# Designing a nanobody against NifX

An aspartate stands out on a helix of NifX, a nitrogen fixation protein from Caenispirillum bisanense, with small hydrophobic residues before it and two arginines just beyond. Here we follow a nanobody at this site, testing each step against the working design, the best so far. All structures and binding effects are computed predictions, not experimental findings.

Target: MKIALATQDCTRVDAHFGWAAHFMLYDVTPDGARFLRLVRFRGPLAADGDASKLAPKLRALRGCRLVLASAVGLEARAHLRRMDVEPVTALAGAPVDAALGALRDTLRRRPPPWLRRALQSERRRPPP

Starting nanobody: QVQLQESGGGLVQAGGSLRLSCAASGQTSSLDNMGWFRQAPGKEREFVALISLSSGNAYYADSVQGRFTISRDNAETTVYLQMNSLKPEDTAVYYCAALEGLPFTRPDGTVYWGQGTQVTVSS

Modelled complex:
Amino acid sequence: MKIALATQDCTRVDAHFGWAAHFMLYDVTPDGARFLRLVRFRGPLAADGDASKLAPKLRALRGCRLVLASAVGLEARAHLRRMDVEPVTALAGAPVDAALGALRDTLRRRPPPWLRRALQSERRRPPP
Amino acid sequence: QVQLQESGGGLVQAGGSLRLSCAASGQTSSLDNMGWFRQAPGKEREFVALISLSSGNAYYADSVQGRFTISRDNAETTVYLQMNSLKPEDTAVYYCAALEGLPFTRPDGTVYWGQGTQVTVSS
């Protein structure tokens, strides 16, 4: 499962989605979490929330299932739902390792239906 | 659907120890994680520790790593925070939190909070 963490300093889930300085991208499975890349956002962070200012953040989330942030505004939530990306704020302020650990353990216990389907598809794929 | 009861707070001298408890009742089978947050006067609530109820894996804030230990008793859905080598900076109201599932509801509705217990560390 590909996820993003909205961070200011890459140590905690401490950024509002709309003005996050960084997204840290991970592939999280029941067996582990793998760092994929860091995405940095430049320029002034604006509160107007329209698509032209959200577009780089929404583009960075292609293929993600979750985005963890300290807060997510209503307009951003609408865009994320259309992309099938779930915004998560329950772990606001948690260290990155704590957030990844909690996600891993929950996926082991309660994989969502779309993840169960994805795991079934991966078993049927030939190895690269 | 989940109720949290904290206990074990109090006044202690620097270098001392306290053990906090949090018992969960109600629909506890839906809980995936439990943990502790704290809030000092004039500050935002901050993360302290989290434990997975399924795996027992524990996670800590850097400021408490090596001094605090979170543990669980899944038979009663209870978590404990053993706080050793307490410092005046640890003075806060400590809140138990219980997390239900991923995703992780709108708008944070899957986090259950206790009423808080005061911990005061005197020098």

Numbering is sequential along each chain, with no antibody scheme. The target's aspartate is D105, and its arginines are R109 and R110.

## Step 1: D to Y at position 32

The binder's D32, in CDR1, forms salt bridges with target R109 and R110. The tyrosine variant should, by prediction, bind less tightly than the starting design, which we keep. No reliable pose emerges, but losing the negative charge beside two arginines is a likely cause.

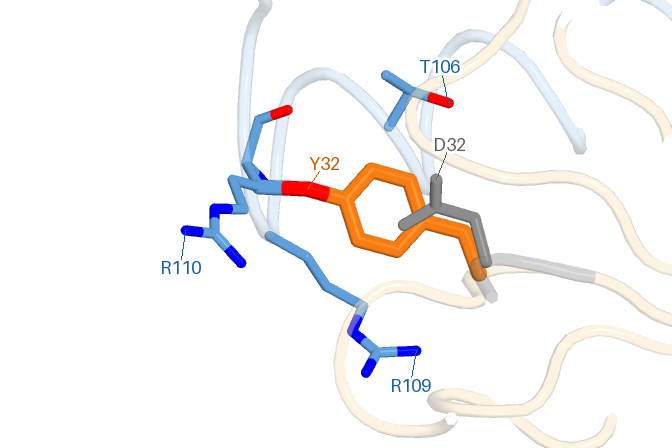
D to Y at position 32 beside target T106, R109 and R110, with the old side chain gray, the new one orange and target residues blue. Dashes in these pictures mark polar contacts in a single prediction; some don't hold up in repeat predictions, and the text doesn't count them.

## Step 2: L to W at position 50, G to S at position 101

L50 in CDR2 grazes target A98 and A102, while the binder's G101, in CDR3, grazes target T106. In the model, this variant seems to bind far less strongly, and we drop it. Its placement is uncertain. Tryptophan may crowd the helix, or serine may restrict the loop.

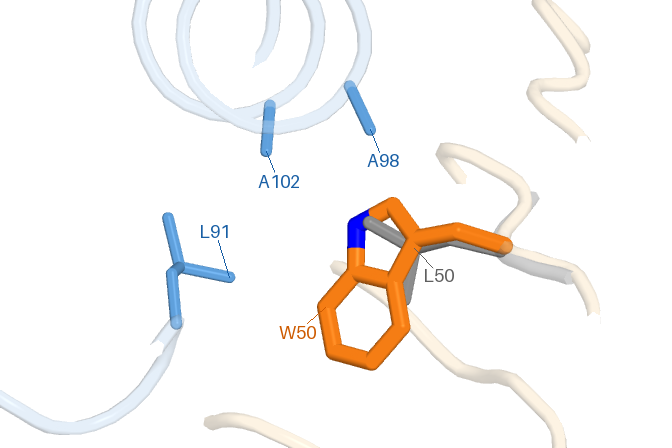
L to W at position 50, overlaid on the earlier pose, near target L91, A98 and A102.

## Step 3: Y to W at position 59, D to E at position 108

Y59 in CDR2 rests on target D97, A98 and G101, and D108 in CDR3 hydrogen-bonds to target T89. These mutations may make the binder more potent, the prediction says, and both join the working design. W59 also reaches target A102, while E108 leaves T89 and only brushes target R77 and P87. The broader ring plausibly covers the helix's small residues better, though either mutation could be responsible.

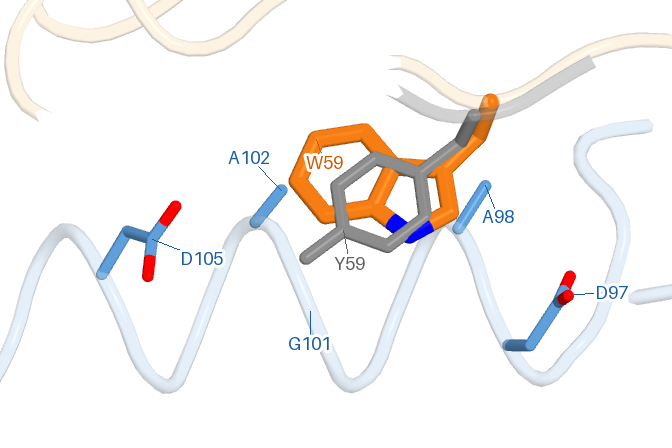
Y to W at position 59, with target D97, A98, G101, A102 and D105.

## Step 4: S to H at position 29, F to G at position 104

S29 in CDR1 makes backbone hydrogen bonds to target R109 and R110. F104 in CDR3 lies against target M1, L66, L103, L107 and P112. The variant is expected to bind more tightly, so both mutations carry forward. H29 keeps the R109 bond, and G104 merely skims target E86. The contacts do not explain this gain.

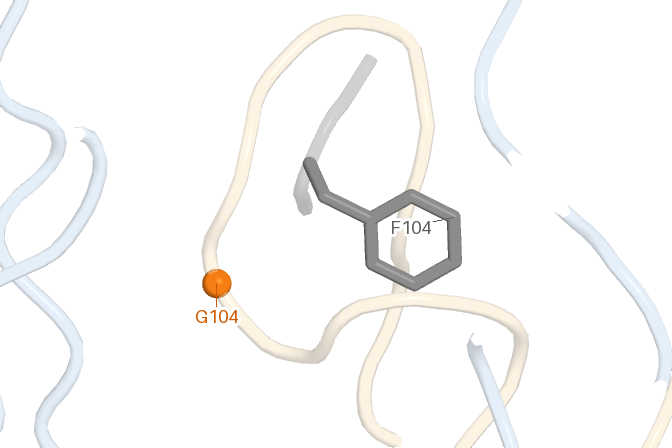
F to G at position 104, with the old binder overlaid on the new pose.

## Step 5: L to F at position 31, N to S at position 57

L31 in CDR1 bonds through its backbone to target R109, and N57 in CDR2 lightly touches target R104 and D105. Modelled binding seems far weaker, and the working design stands. F31 keeps its bond, but S57 has no stable contact. Despite new contacts elsewhere, the binder's S52 loses its packing against target D105 and S55 its hydrogen bond there, suggesting a disturbed CDR2.

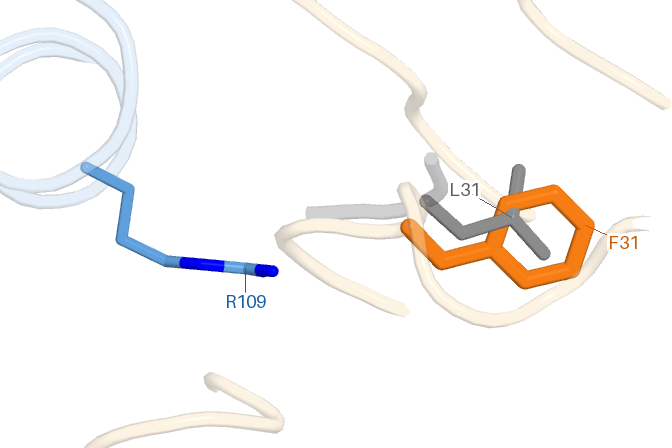
L to F at position 31, beside target R109.

## Step 6: G to Y at position 104

The binder's G104 has only a glancing contact with target E86. Tyrosine may lower predicted potency, so glycine stays. Y104 leans on target P112, while the binder's W59 loses target A102. A large ring here perhaps shifts how the nanobody sits.

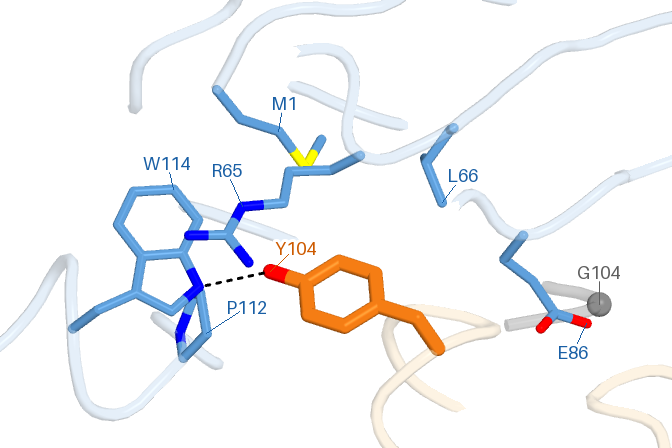
G to Y at position 104, with the old binder overlaid on the new pose, near target L66, E86 and P112.

## Step 7: D to L at position 32, S to I at position 52

D32 pairs with the two target arginines, and S52 in CDR2 hydrogen-bonds to target D105. As modelled, this variant should bind far less tightly, and it is discarded. It has no dependable pose. Both mutations put hydrocarbon beside charged target residues, a probable mismatch.

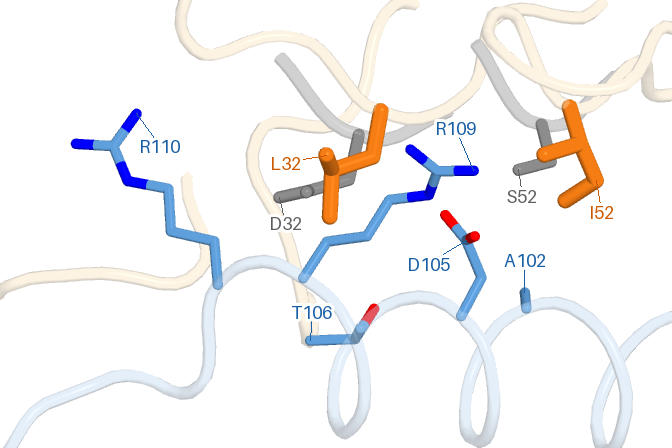
D to L at position 32 and S to I at position 52, near target D105, R109 and R110.

## Step 8: L to D at position 102, R to K at position 106

In CDR3, L102 sits against target T106 and L107, and R106 lies near the similarly charged target R81. Computed binding appears much weaker, so neither mutation stays. The pose is unresolved. Lysine preserves the charge, so the likelier cost is placing aspartate on a largely hydrophobic patch.

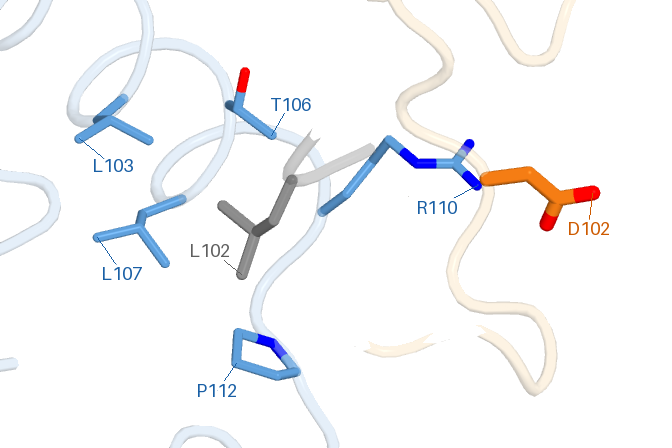
L to D at position 102, overlaid on the earlier pose, near target L103, T106 and L107.

## Step 9: H to S at position 29, N to H at position 33

H29 has a backbone bond to target R109, and N33, also in CDR1, hydrogen-bonds to target T106. The pair may leave the binder less potent in the prediction, and we pass on it. S29 retains the bond, while H33 meets target A102 and bonds to D105. The binder's W59 loses A102, possibly because the larger histidine competes for that space.

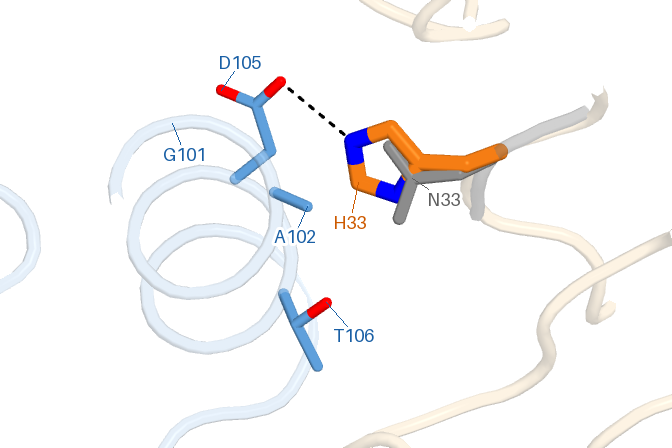
N to H at position 33, with target G101, A102, D105 and T106.

## Step 10: S to K at position 52, S to G at position 54

S52 bonds to target D105, and nearby S54 skims target D105 and R109. The variant is predicted to bind far less tightly, leaving the working design unchanged. No trustworthy pose results. Although lysine complements aspartate in charge, it may be too long here, and glycine may loosen the loop.

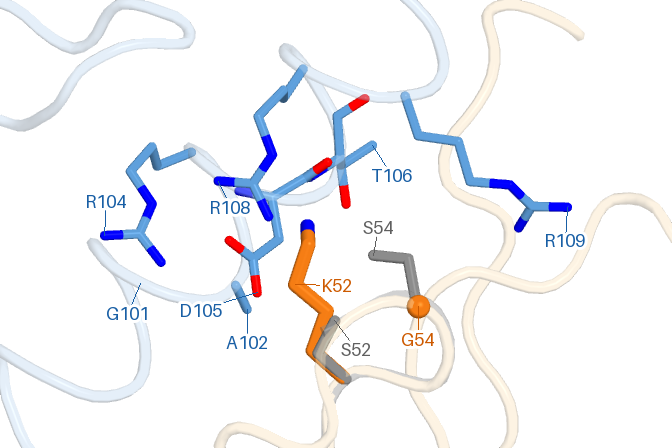
S to K at position 52 and S to G at position 54, overlaid on the earlier pose, near target D105 and R109.

## Step 11: L to E at position 31, N to S at position 57

L31 offers its backbone to target R109, while N57 brushes target R104 and D105. This variant seems to bind much less strongly in the model and is set aside. E31 loses the backbone bond and forms no salt bridge, and S57 finds no steady partner. Either loss could contribute.

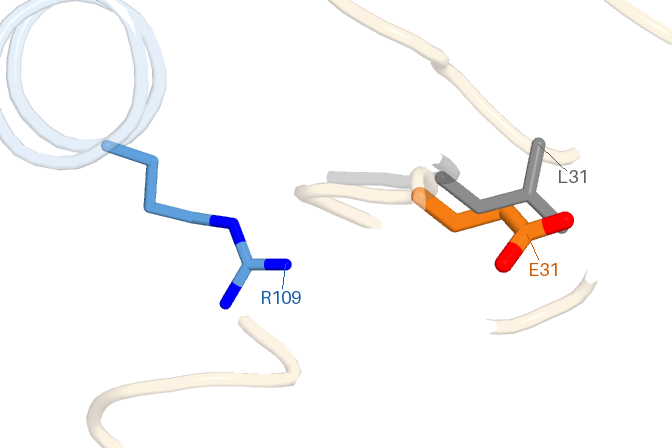
L to E at position 31, beside target R109.

## Step 12: D to E at position 32

D32 holds salt bridges to target R109 and R110. Glutamate may reduce computed potency, so aspartate remains. E32 hydrogen-bonds to target T106 instead of forming those bridges, and the binder's S52 and S55 lose contacts with target D105. The charge is unchanged, so side-chain length apparently matters too.

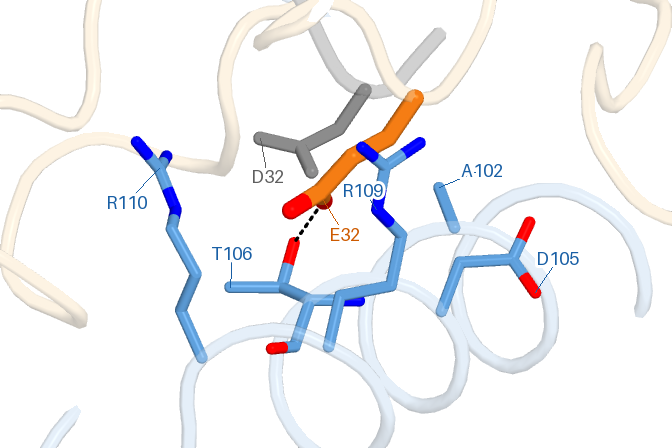
D to E at position 32, with target D105, T106, R109 and R110.

## Step 13: W to Y at position 59, L to S at position 99

W59 covers target D97, A98, G101 and A102, and L99 in CDR3 rests against target L91. Predicted binding should be far weaker, so we keep both residues. The variant cannot be placed reliably. Since earlier designs dock with Y59, losing the leucine contact is a reasonable suspect, though it is not tested alone.

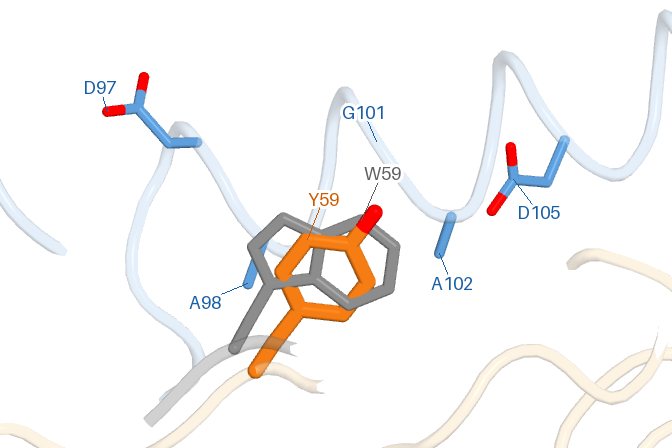
W to Y at position 59, with target D97, A98, G101 and A102.

## Step 14: L to F at position 31

L31 contacts target R109 through its backbone. In the model, the variant seems to bind about as strongly as the working design, which keeps leucine. F31 preserves the bond. This suggests that the loss in step 5 comes from serine at position 57, alone or in combination.

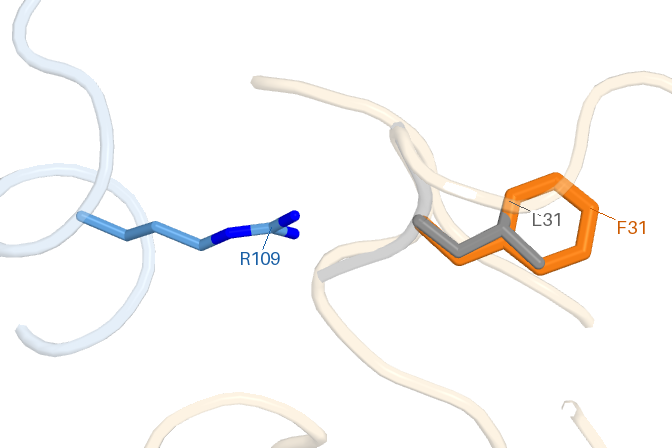
L to F at position 31, next to target R109.

## Step 15: S to N at position 52

S52 lies against target D105 and hydrogen-bonds to it. Asparagine may raise predicted potency, and it enters the working design. N52 touches D105 without that bond, the binder's S55 now also presses against D105, and H29 switches its backbone bond from target R109 to R110. A compact polar residue may let CDR2 settle better around the aspartate.

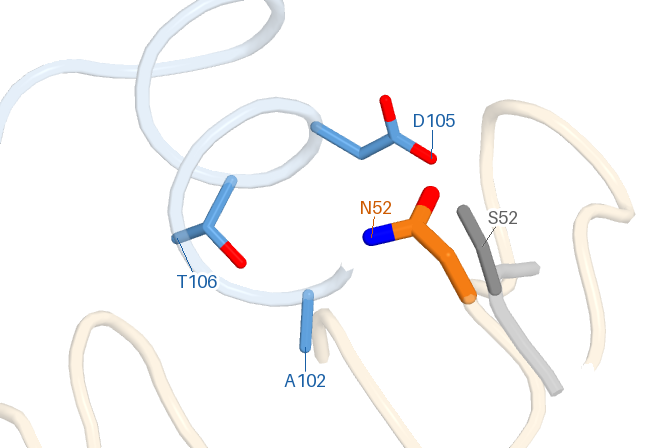
S to N at position 52, with target A102, D105 and T106.

## The resulting design

The best design carries H29, N52, W59, G104 and E108. It is predicted to bind far better than the start, with a confidently modelled interface.

Final sequence: QVQLQESGGGLVQAGGSLRLSCAASGQTHSLDNMGWFRQAPGKEREFVALINLSSGNAWYADSVQGRFTISRDNAETTVYLQMNSLKPEDTAVYYCAALEGLPGTRPEGTVYWGQGTQVTVSS

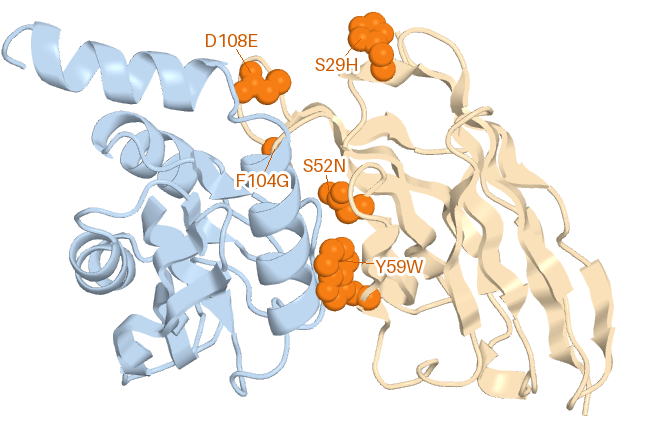
The final complex, with the target pale blue, the binder pale orange and side chains that differ from the start as orange spheres.

## What NifX wants from a binder

The predictions favor aspartate at binder position 32, facing target R110, and compact, neutral polar residues around target D105: N52, S55 and N57. Nearby, the binder's N33 bonds to target T106.

Hydrophobic contacts complete the favored interface. The binder's W59 covers the helix's small residues, and its F47 rests on target G93 to P95. Leucines at binder positions 99 and 102 meet target L91 and L103, respectively.

The predictions argue against replacing D32, even with glutamate, and prefer glycine to tyrosine at binder position 104. With less certainty, because these mutations come in pairs, they also discourage extra bulk at 33 or 50, isoleucine or lysine at 52, serine at 57, and polar or charged replacements at 99 and 102.